The target is a YopX protein domain-containing protein from Paenibacillus.

Target sequence: MRGYRFRGKRLDNGEWVFGFGAFIWEDDGVKRAEIYSTCGVYDVDPETVGQYTGKKDEEKNEIFDGDKLYAPGNLDADLQYVGTVEWDDNDNRWEVASFHGRFEYIPDGCVVHGNRWDNPDLLGSEKV

Starting minibinder sequence: MEFNFEYDENGRAEVIAEYEGHKYRVEALMLNGGKEFNIAITAEDGRIMLLAPVFEDDETPEEIKAVLDEDISAAIKIMAQ

Co-folded model of the target and the binder:
Amino acid sequence: MRGYRFRGKRLDNGEWVFGFGAFIWEDDGVKRAEIYSTCGVYDVDPETVGQYTGKKDEEKNEIFDGDKLYAPGNLDADLQYVGTVEWDDNDNRWEVASFHGRFEYIPDGCVVHGNRWDNPDLLGSEKV
Amino acid sequence: MEFNFEYDENGRAEVIAEYEGHKYRVEALMLNGGKEFNIAITAEDGRIMLLAPVFEDDETPEEIKAVLDEDISAAIKIMAQ
């Protein structure tokens, strides 16, 4: 298997697990998910299952669905929020969206600093 | 098992695999010039396994196919347990 392509939050402890596959089904109308890892199989919250985008940030961290991206501002070195990573099913591409607009791609020059589940309120300029 | 995808103009393909008397629908979306794939494997009972392999620029189409065949086969075997 080629590295870790999926992540999810474990139901038993709330920690992220990464694996090569995501297994999804319904049990009595309740959506269930598992992440398959080389270390084992983990029950996860299906709403947190996210795919690796195939791209790394400027610090060589893998960018996943739901990650929050930041980049230097125009006039200083402080990092500013660029947007949150999401998949567009209509055009089969990764986009980065915020209140102010969207990129129809994952822009260069960014770093991952949080995600939509751990950091739902993280917006605006922040020092890294 | 071997999976011979024929991709349409949108980069999508589908094959039906049989394993131990059961059918599995294997759907593939080819992205990034054939270096990235979204794979969904659906069992007869509706369970779904998702794979999303990513390949390096120096991997040949033959190497990529070999990895896809191996990974999809392993996933179907897991689903059959």
């Amino acid at each position: 298997m080629r590295g870790y392509r999926f992540r999810g939050k474990r139901l038993d402890n709330g920690e992220w697990v990464f694996g090569f596959g995501a297994f999804i089904w319904e049990d009595d109308g309740v959506k269930r998910a598992e992440i398959y890892s080389t270390c084992g199989v983990y029950d996860v919250d299906p709403e947190t299952v996210g795919q690796y985008t195939g791209k790394k940030d400027e610090e060589k961290n893998e960018i996943f669905d739901g990650d929050k991206l930041y980049a230097p501002g125009n006039l200083d070195a402080d990092l500013q929020y660029v947007g949150t990573v999401e998949w567009d099913d209509n055009d089969n591409r990764w986009e980065v969206a915020s209140f102010h607009g969207r990129f129809e791609y994952i822009p260069d020059g960014c770093v991952v600093h949080g995600n939509r589940w751990d950091n739902p309120d993280l917006l605006g300029s922040e020092k890294v | 098992m071997e999976f011979n995808f024929e991709y349409d103009e949108n980069g999508r393909a589908e094959v039906i695999a049989e394993y131990e008397g059961h059918k599995y629908r294997v759907e593939a979306l080819m992205l990034n010039g054939g270096k990235e794939f979204n794979i969904a494997i659906t069992a007869e009972d509706g369970r779904i396994m998702l794979l999303a392999p990513v390949f390096e620029d120096d991997e040949t189409p033959e190497e990529i196919k070999a990895v896809l065949d191996e990974d999809i086969s392993a996933a179907i075997k897991i689903m059959a347990q």

All structures and effects on binding described here are computed estimates, and none has been tested by experiment.

## Step 1: Asp71 to Glu

Asp71, on the binder's helix, rests against the target's Met1. When it is replaced by Glu, affinity for the target is predicted to stay about the same.

The longer side chain keeps the Met1 contact, reaches the target's Arg2 and hydrogen bonds to that residue's backbone. These additions may be offset by the cost of holding a flexible, well-solvated side chain in place. The starting sequence remains the best design so far.

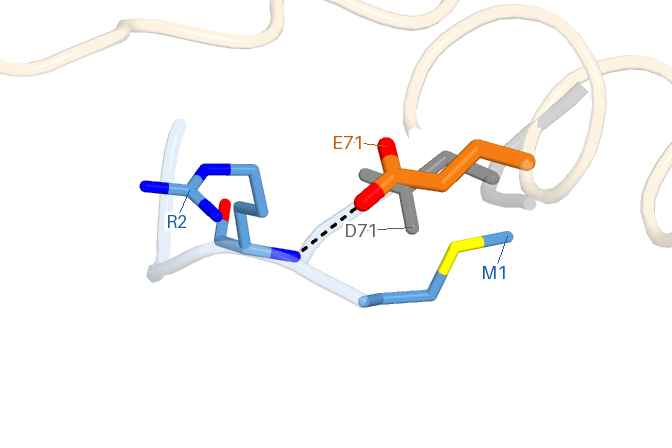
Asp71 to Glu beside the target's Met1 and Arg2, with the old side chain in gray, the new one in orange and target residues in blue. Throughout, dashed lines are the polar contacts of just the one model drawn; the discussion ignores those that don't recur across predictions.

## Step 2: Leu29 to Ile

Leu29, in the binder's second strand, lies against the target's Trp87 and Asn92. What changing it to Ile does is boost predicted binding, and the substitution is carried forward.

Ile29 keeps only the Asn92 contact, but the interface adjusts elsewhere. The backbone of binder Asn10 now hydrogen bonds to target Asn92, binder Arg12 bonds to the backbone of target Asp89, and binder Leu51 meets target Met1. Binder Met49 loses touch with target Gly21. Side chains that branch at the beta carbon suit strands, so Ile may help by settling the sheet into a better fit.

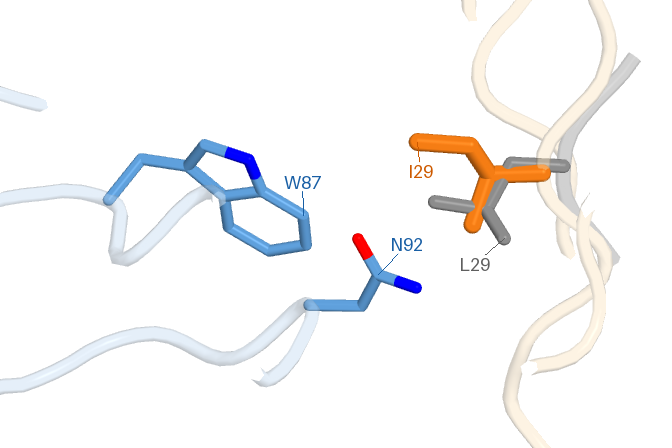
Leu29 to Ile, with the target's Trp87 and Asn92.

## Step 3: Ala52 to Ile

Ala52, in a binder loop, nestles among the target's Arg5, Phe6 and Gln51, and its backbone hydrogen bonds to Arg5. Here substituting Ile lowers predicted binding sharply, so Ala stays.

The variant cannot be placed reliably on the target, leaving its contacts unknown. A likely explanation is that the site has room for a methyl group but not for a bulky, branched side chain.

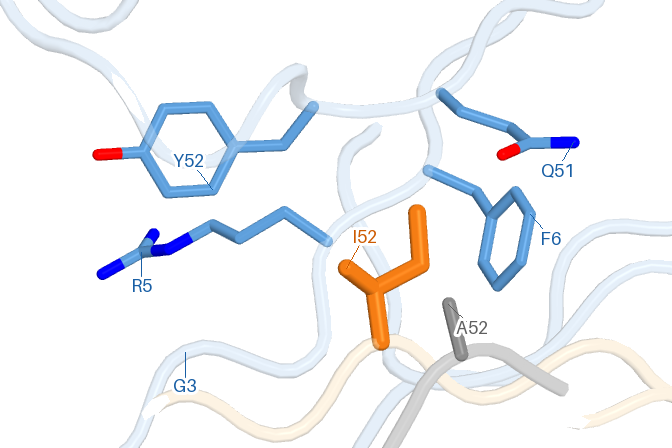
Ala52 to Ile, with the target's Arg5, Phe6 and Gln51.

## Step 4: Leu50 to Ser

Leu50, in the binder's fourth strand, contacts the target's Phe6, Ala22 and Ile24 and pairs with Ala22 backbone to backbone. Given Ser at this position, the variant is expected to fall far short of the best design so far in binding the target. Leu is retained.

No dependable binding arrangement emerges. Ser could make the same backbone bond, so the loss probably comes from leaving a hydrophobic patch without its nonpolar partner.

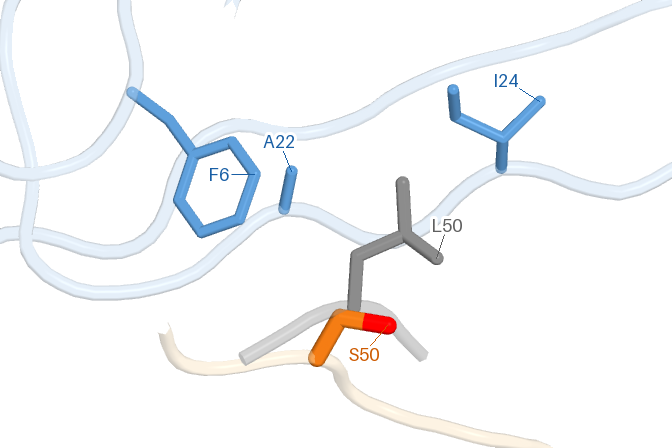
Leu50 to Ser, with the target's Phe6, Ala22 and Ile24.

## Step 5: Pro53 to Ala

Pro53, in a binder loop, only grazes the target's Arg2. In the Ala variant, predicted recognition of the target is much poorer than in the best design so far, and the change is dropped.

The modeled complex becomes uncertain, which so faint a contact does not explain. Proline restricts backbone rotation and may hold the neighboring binder residues Ala52 and Val54 in position.

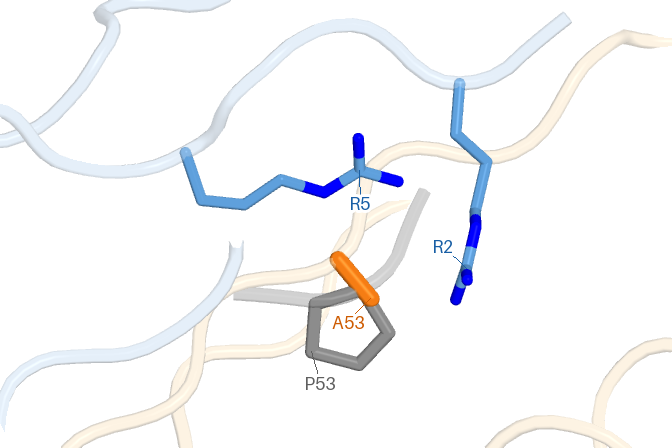
Pro53 to Ala, near the target's Arg2 and Arg5.

## Step 6: Asn38 to Leu

Asn38, in the binder's third strand, hydrogen bonds to the target's Gln51. If it becomes Leu, affinity is expected to decrease greatly, so Asn is kept.

The variant finds no well-defined position on the target. Leu is close to Asn in size, but its side chain cannot hydrogen bond, and it may leave the Gln51 amide covered and without a partner.

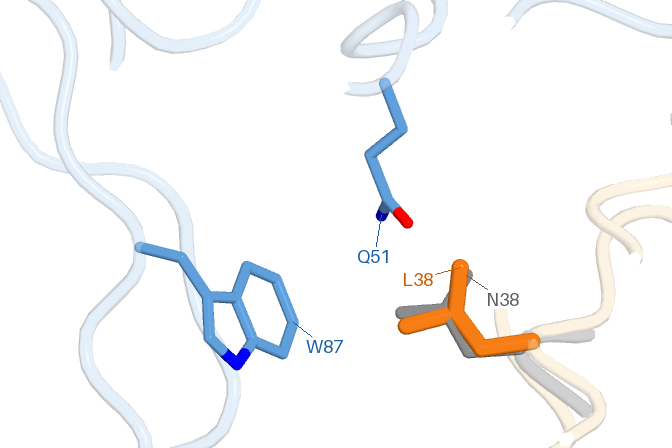
Asn38 to Leu, with the target's Gln51 and Trp87.

## Step 7: Ile29 to Val

The binder's Ile29, introduced in step 2, touches the target's Asn92. Shortening it to Val essentially leaves predicted binding as it was, and Ile remains.

Val makes the same contact. Both residues are beta-branched, whereas the original Leu is not, which supports the idea that branching matters more than length at this strand position.

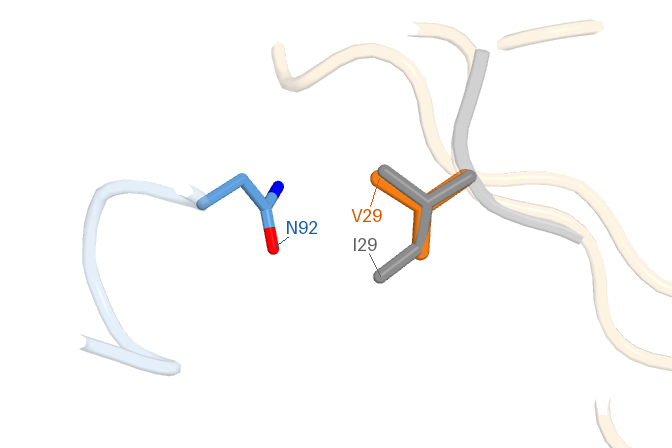
Ile29 to Val, beside the target's Asn92.

## Step 8: Arg47 to Leu

Arg47, in the binder's fourth strand, lies against the target's Phe23 and Trp25. Here a change to Leu lowers computed binding severely and is not adopted.

The model gives no trustworthy placement for this variant. Arg can lay its long chain and positively charged tip over aromatic rings, making a cation-pi interaction. The shorter, neutral Leu probably cannot replace that with hydrophobicity alone.

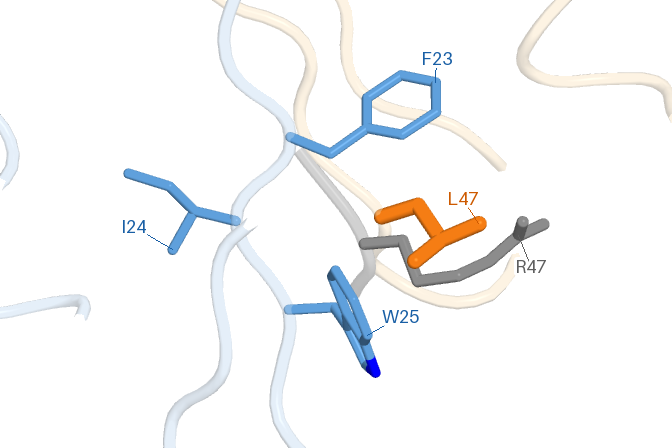
Arg47 to Leu, with the target's Phe23, Ile24 and Trp25.

## Step 9: Leu51 to Ala

Leu51, also in the binder's fourth strand, contacts the target's Met1. With Ala in its place, the variant is expected to bind far more weakly than the best design so far. Leu therefore stays.

Ala loses Met1 and only brushes the target's Phe6 and Phe20. Removing most of the side chain plausibly leaves a gap in the hydrophobic packing beside the paired strands.

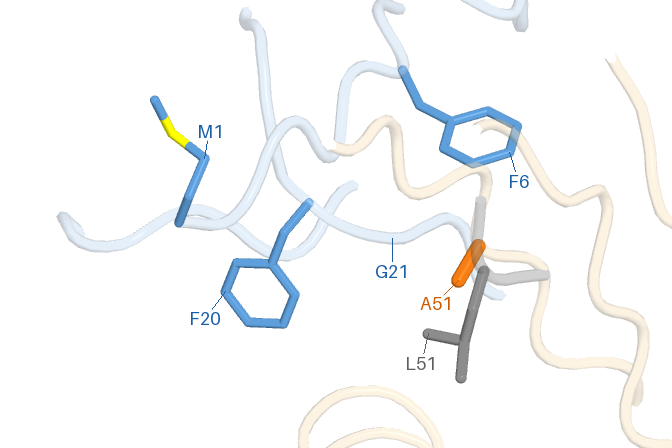
Leu51 to Ala, with the target's Met1, Phe6, Phe20 and Gly21.

## Step 10: Val54 to His

Val54, in a binder loop, leans on the target's Arg5. In the His variant, modeled recognition of the target is poorer than in the best design so far, and the substitution is set aside.

His still touches Arg5, but binder Leu51 separates from target Met1. The larger ring may shift the loop enough to disturb nearby packing.

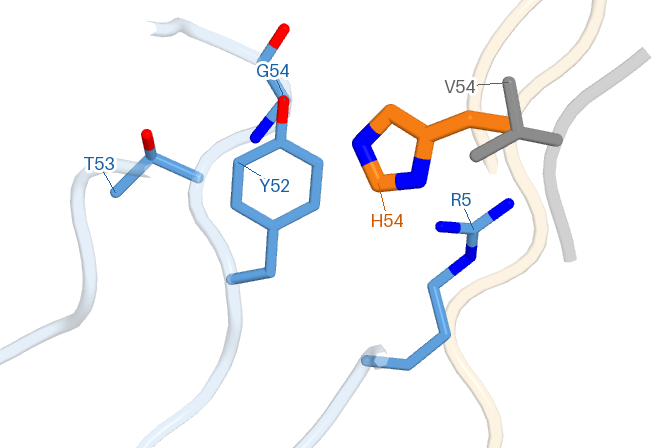
Val54 to His, with the target's Arg5, Tyr52, Thr53 and Gly54.

## Step 11: Val54 to Ala

The binder's Val54, still resting on the target's Arg5, is next changed to Ala. With this substitution, affinity is predicted to increase, and Ala54 joins Ile29 in the best design so far.

Ala preserves the Arg5 contact, and its backbone gains a hydrogen bond to the target's Arg2. Together with the His result, this suggests that a small side chain lets the loop sit more comfortably against the target.

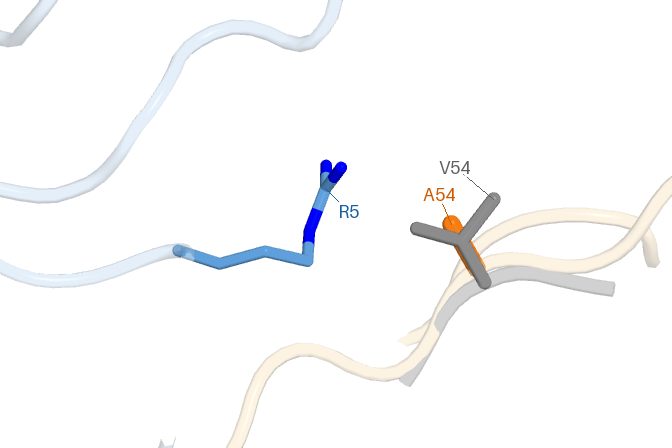
Val54 to Ala, beside the target's Arg5.

## Step 12: Glu36 to Gln

Glu36, in the binder's third strand, makes only glancing contact with the target's Arg5 and Gly54. What Gln does here is reduce predicted binding greatly, so Glu is retained.

Gln forms a hydrogen bond to the backbone of target Thr53, while binder Ala54 loses its contact with Arg5. The substitution keeps the shape but removes the negative charge, so attraction to Arg5 is probably worth more than the new bond.

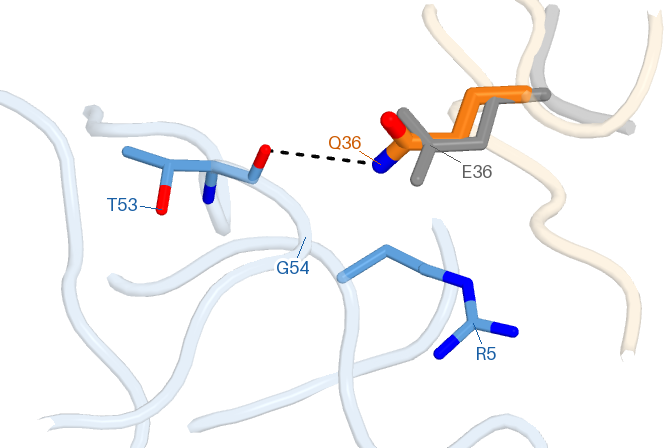
Glu36 to Gln, with the target's Arg5, Thr53 and Gly54.

## Step 13: Arg47 to Tyr

The binder's Arg47, which meets the target's Phe23 and Trp25, is now replaced by Tyr. Here the aromatic side chain lowers predicted binding steeply, and Arg stays.

As with Leu, the binder's position on the target is unresolved. Since neither an aliphatic nor an aromatic replacement serves, the site seems to favor the charge or reach of Arg.

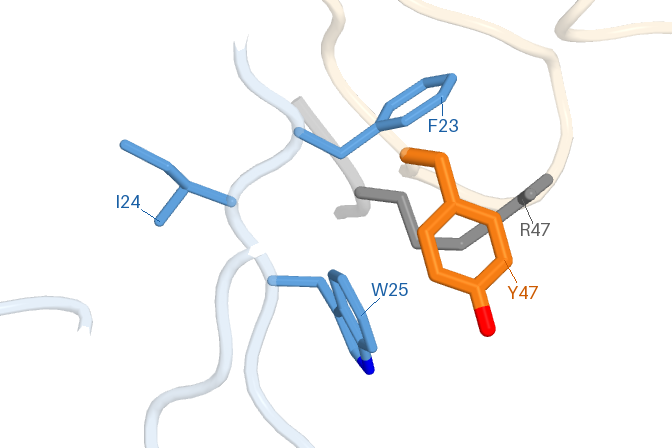
Arg47 to Tyr, with the target's Phe23, Ile24 and Trp25.

## Step 14: Val67 to Tyr

Val67, on the binder's helix, sits against the target's Arg2. Given Tyr instead, the variant is expected to roughly equal the best design so far in binding the target, and Val is kept.

Despite its size, Tyr only skims Arg2. This position may lie at the rim of the interface, where a large side chain can turn toward solvent at little cost.

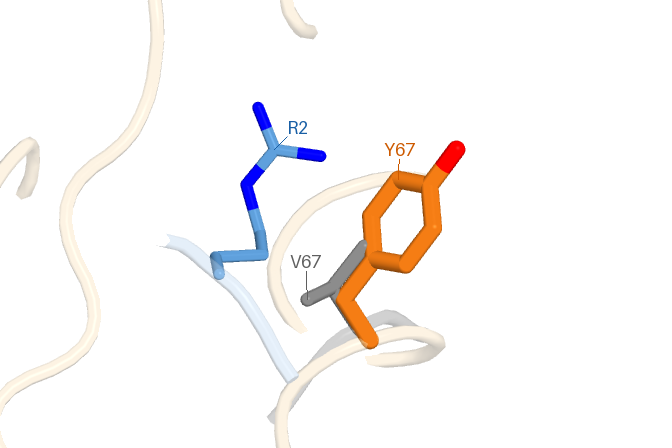
Val67 to Tyr, near the target's Arg2.

## Step 15: Leu31 to Val

Leu31, in the binder's second strand, presses against the target's Trp87. In the Val variant, predicted recognition is poorer than in the best design so far, so Leu remains.

Val makes only marginal contact with the target's Trp87 and Asn92. Although it suits a strand, it appears too short to cover the tryptophan ring.

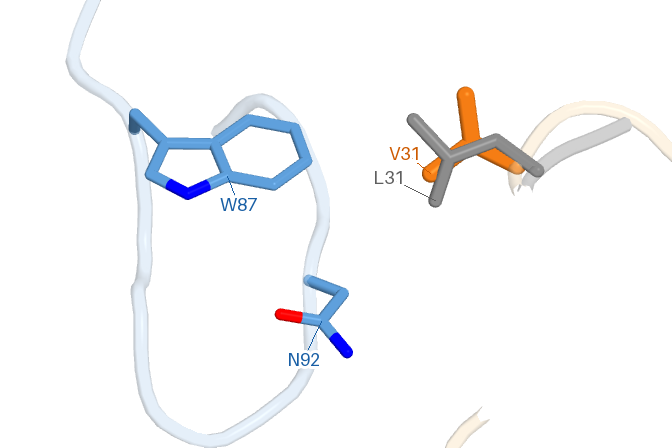
Leu31 to Val, with the target's Trp87 and Asn92.

## Step 16: Leu31 to Arg

The binder's Leu31, still against the target's Trp87, is changed to Arg. In this case affinity is predicted to fall a long way, and the variant is discarded.

Arg does reach Trp87, but binder Ala54 parts from target Arg5. Reach alone is evidently insufficient, and the added charge and length may unsettle the fit. Both results at this position point to a nonpolar side chain about the size of Leu.

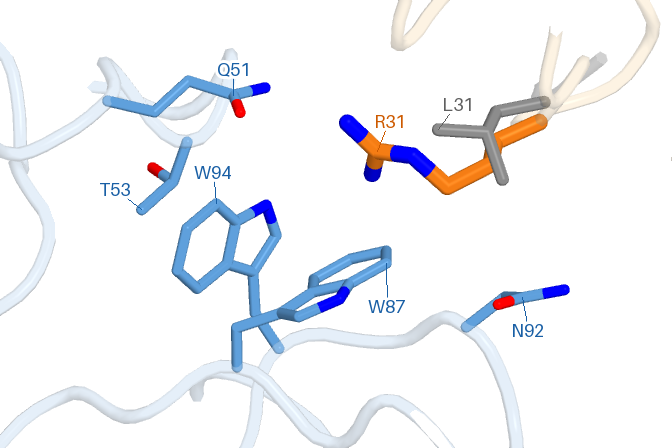
Leu31 to Arg, with the target's Gln51, Thr53, Trp87, Asn92 and Trp94.

## Step 17: Arg12 to Leu

Arg12, in the binder's first strand, hydrogen bonds to the target's Asn92 and to the target backbone at Asp89 and Asn90. The effect of substituting Leu is a large reduction in computed binding, so Arg is kept.

Leu scarcely reaches Asn92 and makes none of these bonds. This polar stretch of the target probably needs a long hydrogen bond donor, a role that Leu cannot fill.

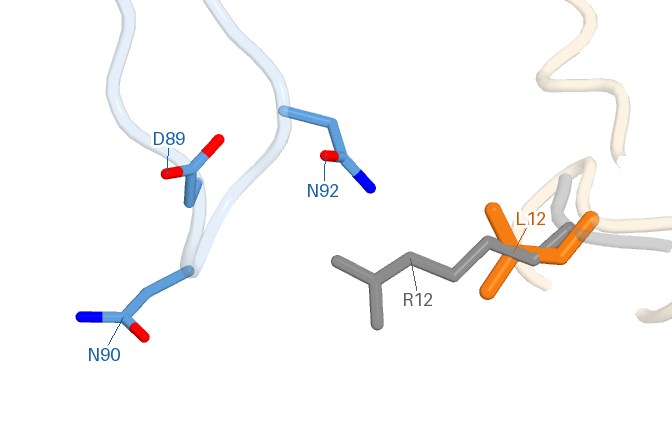
Arg12 to Leu, with the target's Asp89, Asn90 and Asn92.

## Step 18: Asp71 to Trp

The binder's helix residue Asp71, which touches the target's Met1, is replaced by Trp. Here the substitution raises predicted binding, and it is carried forward.

Trp gives up Met1 and lies against the target's Arg2 and Phe20. Glu also reaches Arg2 in step 1 without benefit, so the gain plausibly comes from the broad indole ring and its aromatic contact with Phe20.

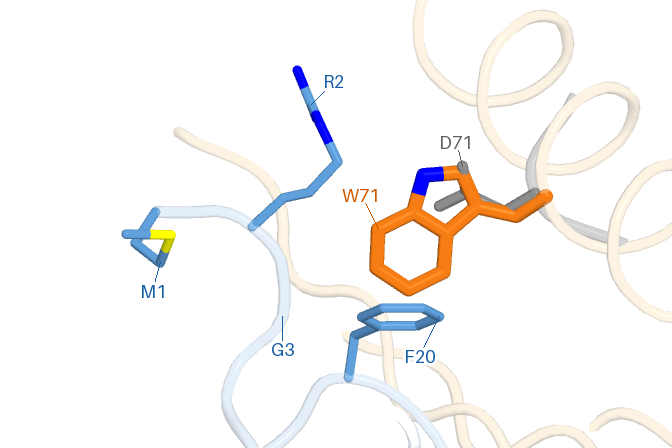
Asp71 to Trp, with the target's Met1, Arg2, Gly3 and Phe20.

## The resulting design

The best design overall combines Leu29 to Ile, Val54 to Ala and Asp71 to Trp. It is predicted to bind far better than the starting design, and its interface is modeled with confidence.

Final sequence: MEFNFEYDENGRAEVIAEYEGHKYRVEAIMLNGGKEFNIAITAEDGRIMLLAPAFEDDETPEEIKAVLDEWISAAIKIMAQ

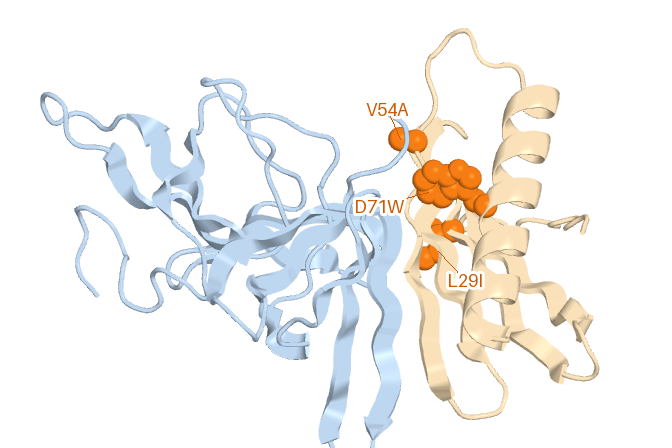
The whole final complex, with the target in pale blue, the binder in pale orange and the side chains that differ from the start as orange spheres.

The predictions favor a binder whose fourth strand pairs, through the backbones of Ile48 and Leu50, with the target's Ile24 and Ala22. Along that strand they favor substantial hydrophobic side chains at positions 50 and 51, and Arg at 47 against the target's Phe23 and Trp25. The following binder loop does best with small residues at 52 and 54 flanking Pro53.

Around this center, the preferred polar residues are binder Arg12 for the target's Asp89, Asn90 and Asn92, binder Asn38 for target Gln51, and binder Glu36, which forms a salt bridge with target Arg5 in the final model. The models also favor a beta-branched residue at binder position 29, Leu at 31 against target Trp87, and Trp at 71 against target Arg2 and Phe20. Position 67 accepts either Val or Tyr.

By the same predictions, the changes to avoid in the binder are adding bulk at 52 or 54, shrinking the leucines at 31, 50 or 51, placing Arg at 31, removing the proline at 53, and taking away the charge or hydrogen bonding groups at 12, 36, 38 or 47.